Numbering runs sequentially along each chain; H: and L: mark the binder's heavy and light chains, and residues without a prefix belong to the target.

Target, a glutaredoxin domain-containing protein from Bacillaceae: MSTSIIVYTQQSCSHCHRQMEWMNKKHIPFEERDISNEDCRNEFLDLEGKGTPLTLLKSKNTNEIITGFNEKMLAKRLLLD

Starting design, an antibody Fv: VH: EVQLQQSGPDLVKPGASVKISCKTSGYTFTDYFMHWVKQSHGKSLEWIGGIYPKDGSASYNQKFKDKATMTVDKSSSTGYMELRSLTSEDSAVYYCTREEVSEEGYIGLAYWGQGTLVTVSS VL: DIQMTQTTSSLSASLGDRVTITCSASQGIGIFLNWYQQKPDGTVKLLIYYSDDLASGVPSRFSGSGSGTDYSLTISNLEPEDIATYYCQQILLPPYTFGGGTKLEIK

Folding the sequences together gives this model.
């Protein structure tokens, strides 16, 4: 675990459910930010989010955004050993 | 091919309940939210809610929270919506729909059933 | 709840016309706006998602635009099969509300 991970989600979003299930199964800690909450929604929109789930990888000096449940990309960024 | 086949029209009395079925084929039933939409005669579409068949988790429009109950039967790949305590205002066409998703996330309601007419008569 | 307003409830146009249908949101919804077509037989089809992306199989004469609160659907060359009612829907925040619809008739 090297970076802070935030997942922006919507209600009624199947890929949001699938990504969080996948991350939990892989024991990857993250913070869910449901965009039904106004502050979370404003953050999501300020990131120019195109869809949910949207994954924000925060490190010391960089932010990286992964759009959608892209299991290959997530595994590459988060699990690659 | 994705298909959503709804039960036929219902004529029901005020105060009764009705349960509409939505049998699906052409995709993995548990992988996608199913949504329900109401269309009153001559009026707009109203989102009722969505249900995730894998675990039965559901999100409802607050307007319908006390009117509608969504359920699923995974073994038959069928979703259901029950409307209770029917009044004439519940007379409408009801659609089941399935979400579509892309690499970038949730898109919208891409697959629609044919609709089920519910008529509540006095 | 986010209210979606389509101020034009009915619209008549001639074949071959460019037609624009508008939709506004009661608060900012970014690009999270879809357009649907409902044929007279009740068949509903997703046309546009994320404000301006064409859904699969939708003819290129359909286009969408807008961000924030004001959106439009344009049909560049009206054809007979375009007789329908067109609905916008916001997909940012539940309940995912629809506009009141714009019925398109061909003269």
């Amino acid at each position: 675990m090297s970076t802070s991970i935030i997942v922006y989600t919507q209600q009624s979003c199947s890929h949001c459910h699938r990504q969080m299930e996948w991350m939990n199964k892989k024991h990857i800690p993250f913070e869910e930010r449901d965009i039904s909450n106004e502050d979370c929604r404003n953050e999501f929109l300020d990131l120019e989010g195109k869809g949910t789930p949207l994954t924000l990888l925060k490190s010391k000096n960089t932010n990286e955004i992964i759009t959608g449940f892209n299991e290959k990309m997530l595994a590459k960024r988060l699990l690659l050993d | 091919e994705v298909q959503l086949q709804q039960s036929g029209p219902d004529l029901v009395k005020p105060g009764a309940s009705v349960k509409i079925s939505c049998k699906t084929s052409g995709y993995t039933f548990t992988d996608y939210f199913m949504h329900w939409v109401k269309q009153s005669h001559g009026k707009s579409l109203e989102w009722i809610g969505g249900i995730y068949p894998k675990d039965g988790s559901a999100s409802y429009n607050q307007k319908f929270k006390d009117k509608a109950t969504m359920t699923v039967d995974k073994s038959s790949s069928t979703g259901y919506m029950e409307l209770r305590s029917l009044t004439s205002e519940d007379s409408a066409v009801y659609y089941c729909t399935r979400e579509e998703v892309s690499e970038e996330g949730y898109i919208g309601l891409a697959y629609w059933g044919q609709g089920t007419l519910v008529t509540v008569s006095s | 709840d986010i209210q979606m307003t389509q101020t034009t409830s009915s619209l008549s146009a001639s074949l071959g016309d460019r037609v624009t249908i508008t939709c506004s949101a009661s608060q900012g919804i970014g690009i999270f706006l879809n357009w649907y077509q409902q044929k007279p037989d009740g068949t509903v089809k997703l046309l546009i998602y994320y404000s301006d992306d064409l859904a699969s199989g939708v003819p290129s004469r359909f286009s969408g635009s807008g961000s924030g609160t004001d959106y439009s659907l344009t049909i560049s060359n009206l054809e007979p099969e375009d007789i329908a009612t067109y609905y916008c829907q916001q997909i940012l925040l539940p309940p995912y509300t629809f506009g009141g619809g714009t019925k398109l008739e061909i003269k």

The starting design sits over the loop and helix start running from Gln10 to His17, and reaches across to Lys50. On the heavy chain, H:Phe33 packs against Ser12, Cys13, Ser14 and His17, H:Tyr52 covers Ser14 and His17, H:Glu99 hydrogen-bonds to Ser14, and H:Val101 rests on His15. H:Lys54 pairs with Glu21. On the light chain, L:Leu92 and L:Leu93 lie along Arg41, with Leu45 and Ser36 beside them, while L:Phe32 covers Phe44, Leu45, Lys50 and Gly51. Lys50 is held between two acids, H:Glu104 and L:Asp53. The structures and binding changes reported here are all a computational model's predictions; none has been measured.

## Mutant 1: H:F33L

With H:F33L, the binder likely ranks below the baseline, here the starting design. H:Phe33, in CDR-H1, packs on Ser12, Cys13, Ser14 and His17. Leu33 keeps the first three but loses His17, and L:Tyr96 gives up its hydrogen bond to the backbone of Gln11. Leucine is smaller and not aromatic, so it probably fills this spot less well. The baseline stays as it is.

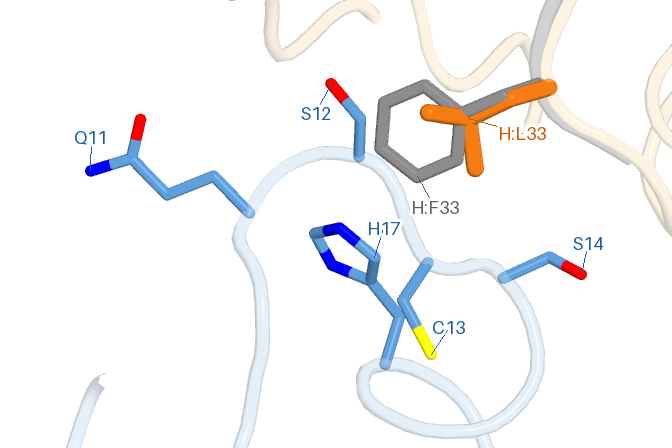
H:F33L in close-up, old side chain gray and new one orange, with target residues Gln11, Ser12, Cys13, Ser14 and His17 in blue. Throughout, dashed lines are the polar contacts of just the one model drawn; only those that persist from model to model count as bonds in the text.

## Mutant 2: L:L93E

In the L:L93E variant, the binder's predicted hold on the target is much weaker. L:Leu93, in CDR-L3, packs on Ser36 and Arg41. The model offers no trustworthy placement for Glu93, so its new contacts cannot be read. A likely reason is that a charged side chain is a poor substitute for a greasy one here, even with Arg41's opposite charge nearby. The baseline is unchanged.

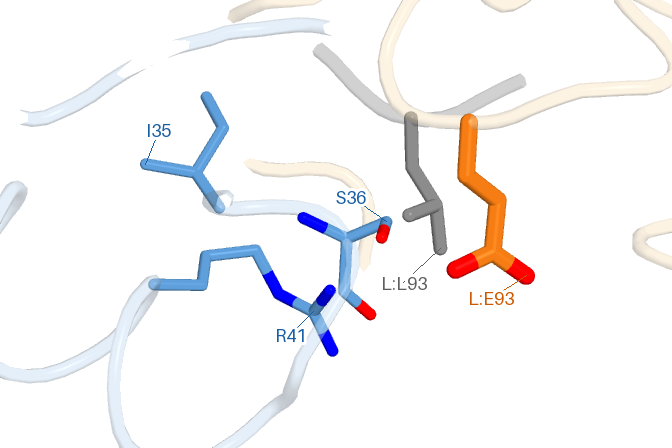
L:L93E in close-up, with target residues Ile35, Ser36 and Arg41.

## Mutant 3: H:Y106F

If H:Y106F is made, the model expects the binder to bind the target better. H:Tyr106, late in CDR-H3, only grazes Ser12 and Thr52; Phe106 only grazes Thr52. The substitution removes a hydroxyl and keeps the ring, but such light contacts do not explain the gain. H:Phe106 is carried forward in the new baseline.

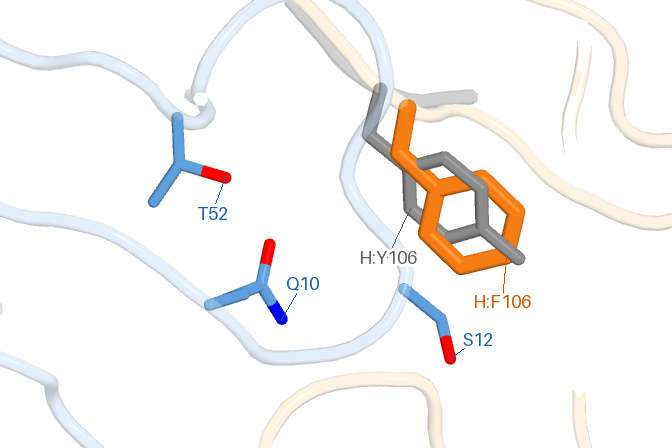
H:Y106F in close-up, with target residues Gln10, Ser12 and Thr52.

## Mutant 4: H:D31E and H:F33H

It seems that the variant with H:D31E and H:F33H binds the target less strongly than the baseline, by the model's estimate. Both substitutions are in CDR-H1. H:Asp31 has only slight contact with Ser14 and Arg18, whereas Glu31 forms a salt bridge with Arg18. His33 gains several hydrogen bonds to Ser14 but, unlike Phe33, no longer packs on His17. H:Ser59 also loses its hydrogen bond to Ser12. The new polar contacts evidently do not make up for what is lost, though the pair cannot be separated. The baseline stays.

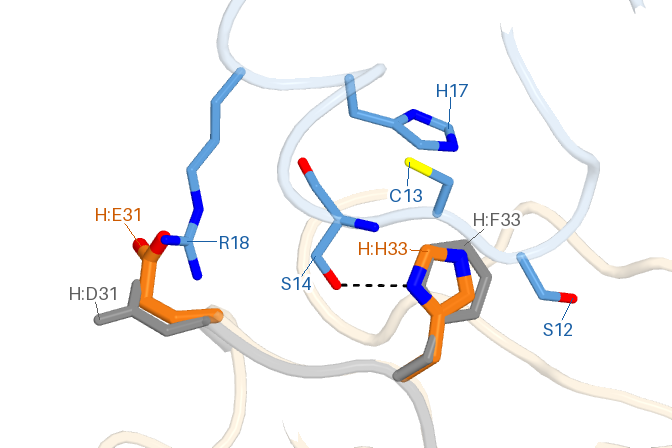
H:F33H and H:D31E in close-up, with target residues Ser12, Cys13, Ser14, His17 and Arg18.

## Mutant 5: H:S59V and L:L92F

With H:S59V and L:L92F, the binder likely ranks far below the baseline. H:Ser59, in CDR-H2, packs on Gln11 and hydrogen-bonds to Ser12; Val59 packs on both but cannot make that bond through its side chain. L:Leu92, in CDR-L3, packs on Arg41 and Leu45, and its backbone hydrogen-bonds to Gln10. Phe92 keeps the packing and loses the backbone bond, perhaps because the larger ring shifts the loop. Either substitution could be responsible. The baseline stays.

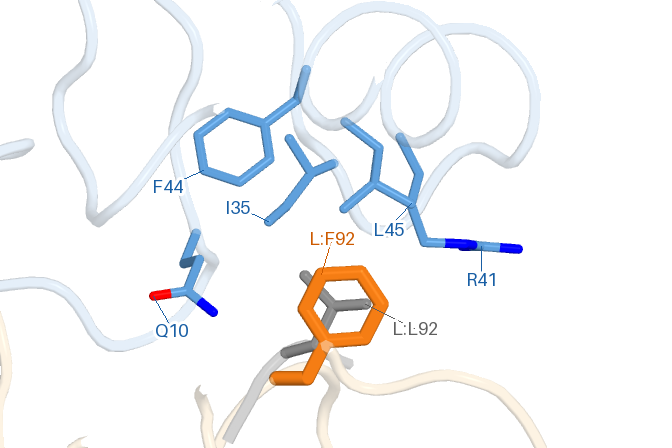
L:L92F in close-up, with target residues Gln10, Ile35, Arg41, Phe44 and Leu45.

## Mutant 6: H:S59D and L:L92E

In the variant with H:S59D and L:L92E, the binder's predicted hold on the target is much weaker. The same two positions change, this time to acids. Neither Asp59 nor Glu92 gets a reliable placement, so the contacts of Ser59 with Gln11 and Ser12, and of Leu92 with Gln10, Arg41 and Leu45, have no readable replacement. Putting a charge where Leu92 packs on Leu45 is a plausible cause, but the pair hides each one's share. The baseline stays.

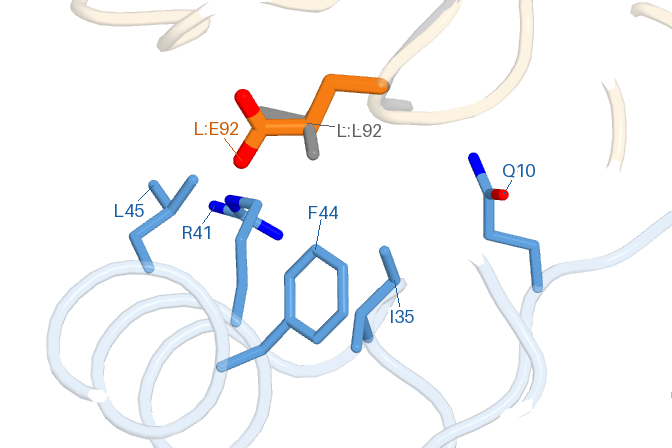
L:L92E in close-up, laid onto the earlier design's pose, with target residues Gln10, Ile35, Arg41, Phe44 and Leu45.

## Mutant 7: H:F33Q

If H:F33Q is made, the binder is predicted to bind the target much worse. H:Phe33 still packs on Ser12, Cys13, Ser14 and His17 in the baseline. Gln33 has no dependable modelled position. Glutamine is polar and lacks a ring, so it probably cannot replace that broad packing. The baseline stays.

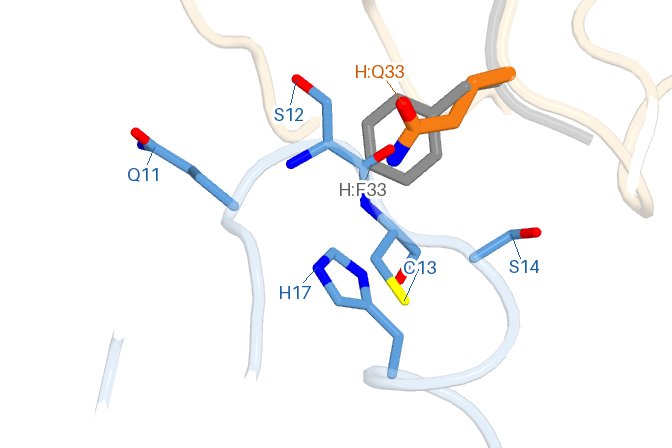
H:F33Q in close-up, with target residues Gln11, Ser12, Cys13, Ser14 and His17.

## Mutant 8: H:V101H

It seems that the H:V101H variant binds the target more strongly than the baseline, as modelled. H:Val101, in CDR-H3, packs on His15 alone. His101 packs on Cys13 and His15 and hydrogen-bonds to Ser14. Nearby, the backbone of H:Asp31 picks up a hydrogen bond to Ser14 and H:Phe106 now packs on Gln10, while H:Ser59 stops packing on Gln11. Histidine likely helps by offering both a ring and polar groups. H:His101 joins H:Phe106 in the new baseline.

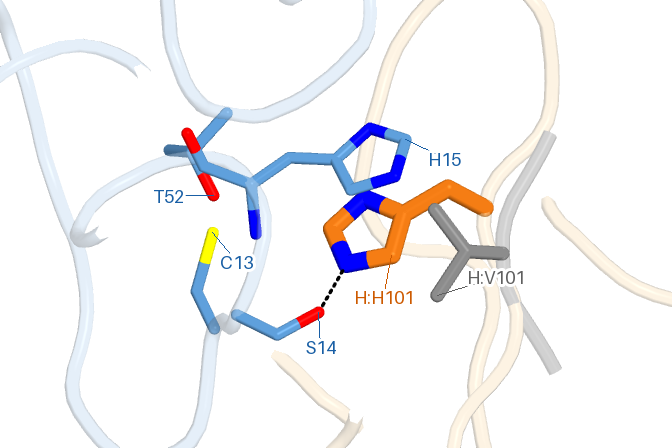
H:V101H in close-up, with target residues Cys13, Ser14, His15 and Thr52.

## Mutant 9: H:F33S and H:S59R

With H:F33S and H:S59R, the binder likely ranks far below the baseline. Ser33 swaps all of Phe33's packing for one hydrogen bond to the backbone of Ser12. Arg59 packs on Gln11, where Ser59 hydrogen-bonds to Ser12. H:His101 also loses Cys13, and H:Asp55 comes near Glu21, a like charge. The small Ser33 probably leaves a gap, but Arg59 may share the blame. The baseline stays.

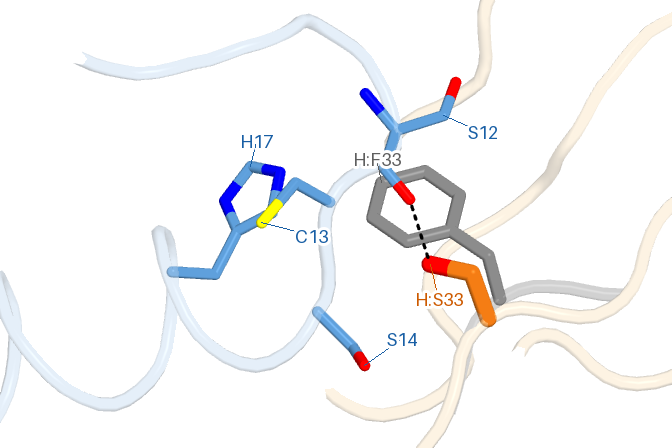
H:F33S in close-up, with target residues Ser12, Cys13, Ser14 and His17.

## Mutant 10: H:E99D

In the H:E99D variant, the binder's predicted hold on the target is weaker. H:Glu99, in CDR-H3, hydrogen-bonds to both the side chain and backbone of Ser14 and packs on it. Asp99 keeps both bonds but not the packing, and H:His101 loses its own bond to Ser14. The charge is the same, so the shorter side chain is the likely problem. The baseline stays.

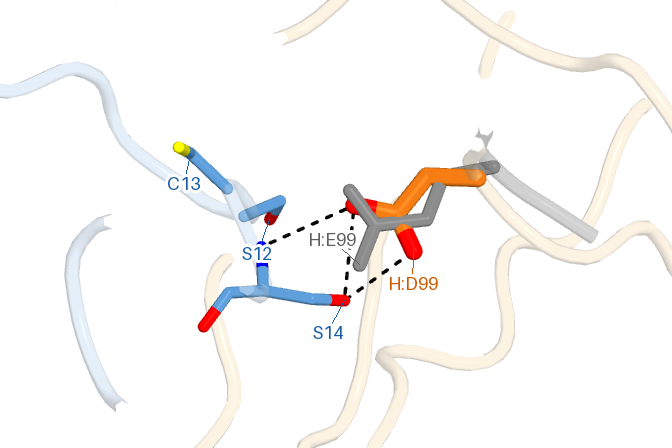
H:E99D in close-up, with target residues Ser12, Cys13 and Ser14.

## Mutant 11: H:E99A and L:Y96G

If H:E99A and L:Y96G are made, the model expects the binder to bind the target much worse. Ala99 merely brushes Ser12 and Ser14, with none of Glu99's hydrogen bonds. L:Tyr96, in CDR-L3, bonds to Gln10 and to the backbone of Gln11; Gly96 holds no steady contact. Both substitutions strip away polar side chains, and their shares cannot be told apart. The baseline stays.

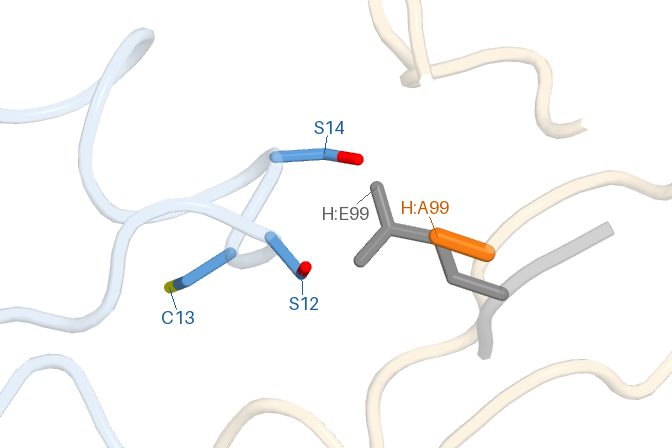
H:E99A in close-up, with target residues Ser12, Cys13 and Ser14.

## Mutant 12: L:Y50F

It seems that the L:Y50F variant binds the target about as strongly as the baseline, in the model's view. L:Tyr50, in CDR-L2, packs on Lys50; Phe50 packs on Lys50 and Gly51. L:Tyr96 loses its bond to Gln10. The ring appears to matter more here than the hydroxyl. With no gain predicted, Tyr50 stays in the baseline.

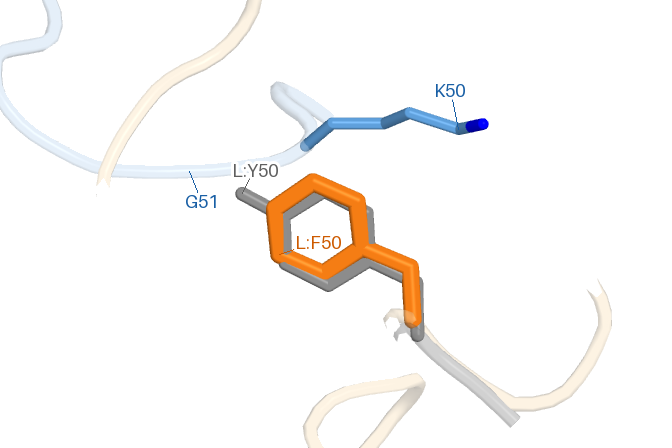
L:Y50F in close-up, with target residues Lys50 and Gly51.

## Mutant 13: L:Y96N

With L:Y96N, the binder likely ranks below the baseline. Tyr96's hydrogen bonds to Gln10 and the backbone of Gln11 disappear, and Asn96 finds no lasting contact. L:Pro94 and H:Phe106 also lose their packing, on Gln11 and Gln10. Asparagine is polar too, but probably too small to stand in for tyrosine. The baseline stays.

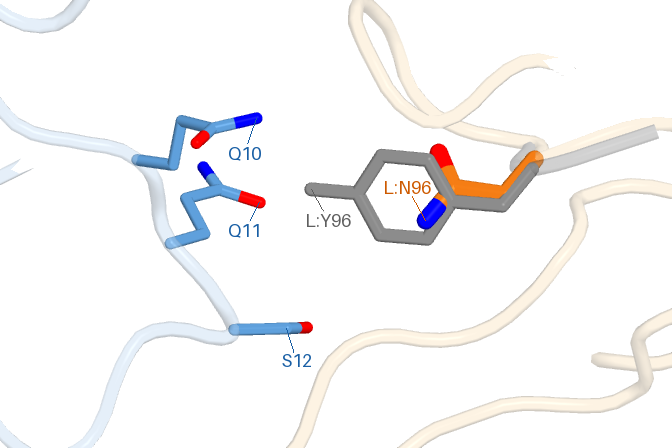
L:Y96N in close-up, with target residues Gln10, Gln11 and Ser12.

## Mutant 14: H:E99R

In the H:E99R variant, the binder's predicted hold on the target is much weaker. Glu99's bonds to Ser14 give way to a single one from Arg99 to the backbone of Ser12. H:His101 lets go of Cys13 and Ser14 and bonds to His15 instead. Reversing the charge with a bulkier side chain likely upsets this tight spot. The baseline stays.

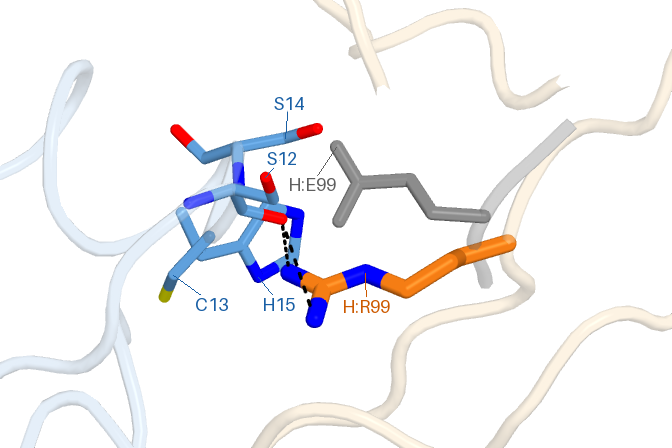
H:E99R in close-up, with target residues Ser12, Cys13, Ser14 and His15.

## Mutant 15: H:S57E and L:P94E

If H:S57E and L:P94E are made, the binder is predicted to bind the target better. H:Ser57, in CDR-H2, hardly meets His17, and Glu57 does no more. L:Pro94, in CDR-L3, packs on Gln11; Glu94 instead hydrogen-bonds to the side chain and backbone of Ser12. L:Leu92 adds packing on Phe44, while L:Tyr96 loses the backbone of Gln11. The new polar contacts at Ser12 may help, but the pair is not separated. Both substitutions enter the new baseline, beside H:Phe106 and H:His101.

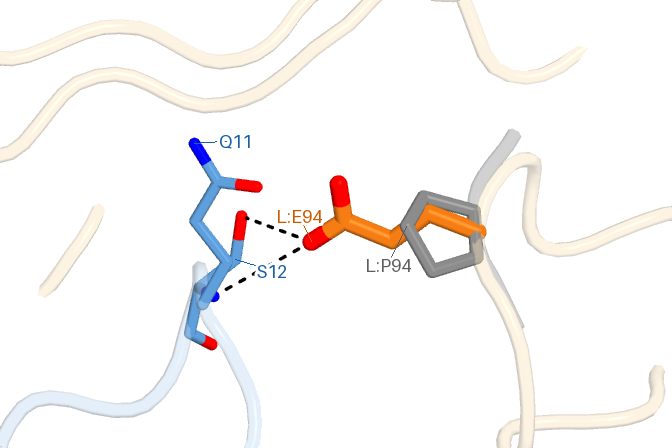
L:P94E in close-up, with target residues Gln11 and Ser12.

## Mutant 16: H:Y32N

It seems that the H:Y32N variant binds the target about as strongly as the baseline, again by prediction. H:Tyr32, in CDR-H1, has only glancing contact with Ser14 and His15, and Asn32 has the same with Ser14 and Arg18. H:His101 trades its hydrogen bond to Ser14 for packing. A residue this lightly engaged probably has little to lose. Tyr32 stays in the baseline.

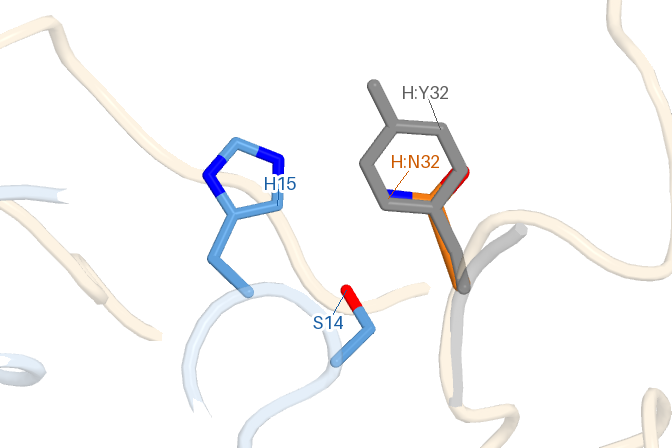
H:Y32N in close-up, with target residues Ser14 and His15.

## Mutant 17: L:Y96Q

With L:Y96Q, the binder likely ranks alongside the baseline. Tyr96 now bonds only to Gln10, and Gln96 makes no steady contact at all. Since Asn96 is tested before L:Glu94 arrives, the milder result may reflect either the changed surroundings or the longer side chain. The baseline stays.

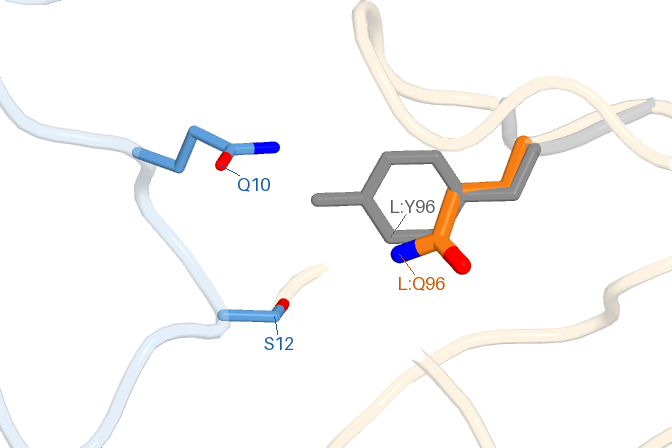
L:Y96Q in close-up, with target residues Gln10 and Ser12.

## The overall best

The best design carries H:S57E, H:V101H, H:Y106F and L:P94E, and is predicted to bind far better than the starting design.

Final design: VH: EVQLQQSGPDLVKPGASVKISCKTSGYTFTDYFMHWVKQSHGKSLEWIGGIYPKDGEASYNQKFKDKATMTVDKSSSTGYMELRSLTSEDSAVYYCTREEHSEEGFIGLAYWGQGTLVTVSS VL: DIQMTQTTSSLSASLGDRVTITCSASQGIGIFLNWYQQKPDGTVKLLIYYSDDLASGVPSRFSGSGSGTDYSLTISNLEPEDIATYYCQQILLEPYTFGGGTKLEIK

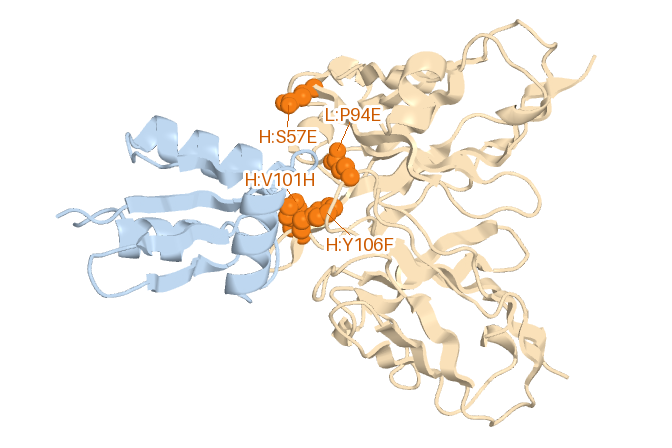
The whole final complex, target pale blue and binder pale orange, with the side chains that differ from the start as orange spheres.

## What this target favors

The predictions favor a binder that fills the Ser12 to His17 surface with an aromatic ring and surrounds it with well-sized polar groups. H:33 wants phenylalanine: leucine and glutamine each fare worse alone, and histidine and serine do so in pairs. H:99 wants glutamate, with both its charge and its length; aspartate and arginine lose out, as does alanine in a pair. At H:101, histidine is favored over valine, touching Cys13, Ser14 and His15 together.

On the light chain, L:93 should stay greasy against Ser36 and Arg41. Leucine also looks best at L:92, though both alternatives there come paired with changes at H:59, so neither position is settled. Glutamate at L:94 suits Ser12, with its credit shared with H:57. L:96 tolerates glutamine in the final setting, but asparagine costs binding in an earlier one. L:50 needs its ring more than its hydroxyl, and H:106 favors phenylalanine for reasons the contacts leave open.

The acids around Lys50, H:Glu104 and L:Asp53, and the pairing of H:Lys54 with Glu21 persist in the final design but are never tested, so keeping them is sensible rather than proven. What to avoid is clearer: small or polar replacements at H:33, a charge at L:93, and counting new hydrogen bonds as a gain when they cost aromatic packing.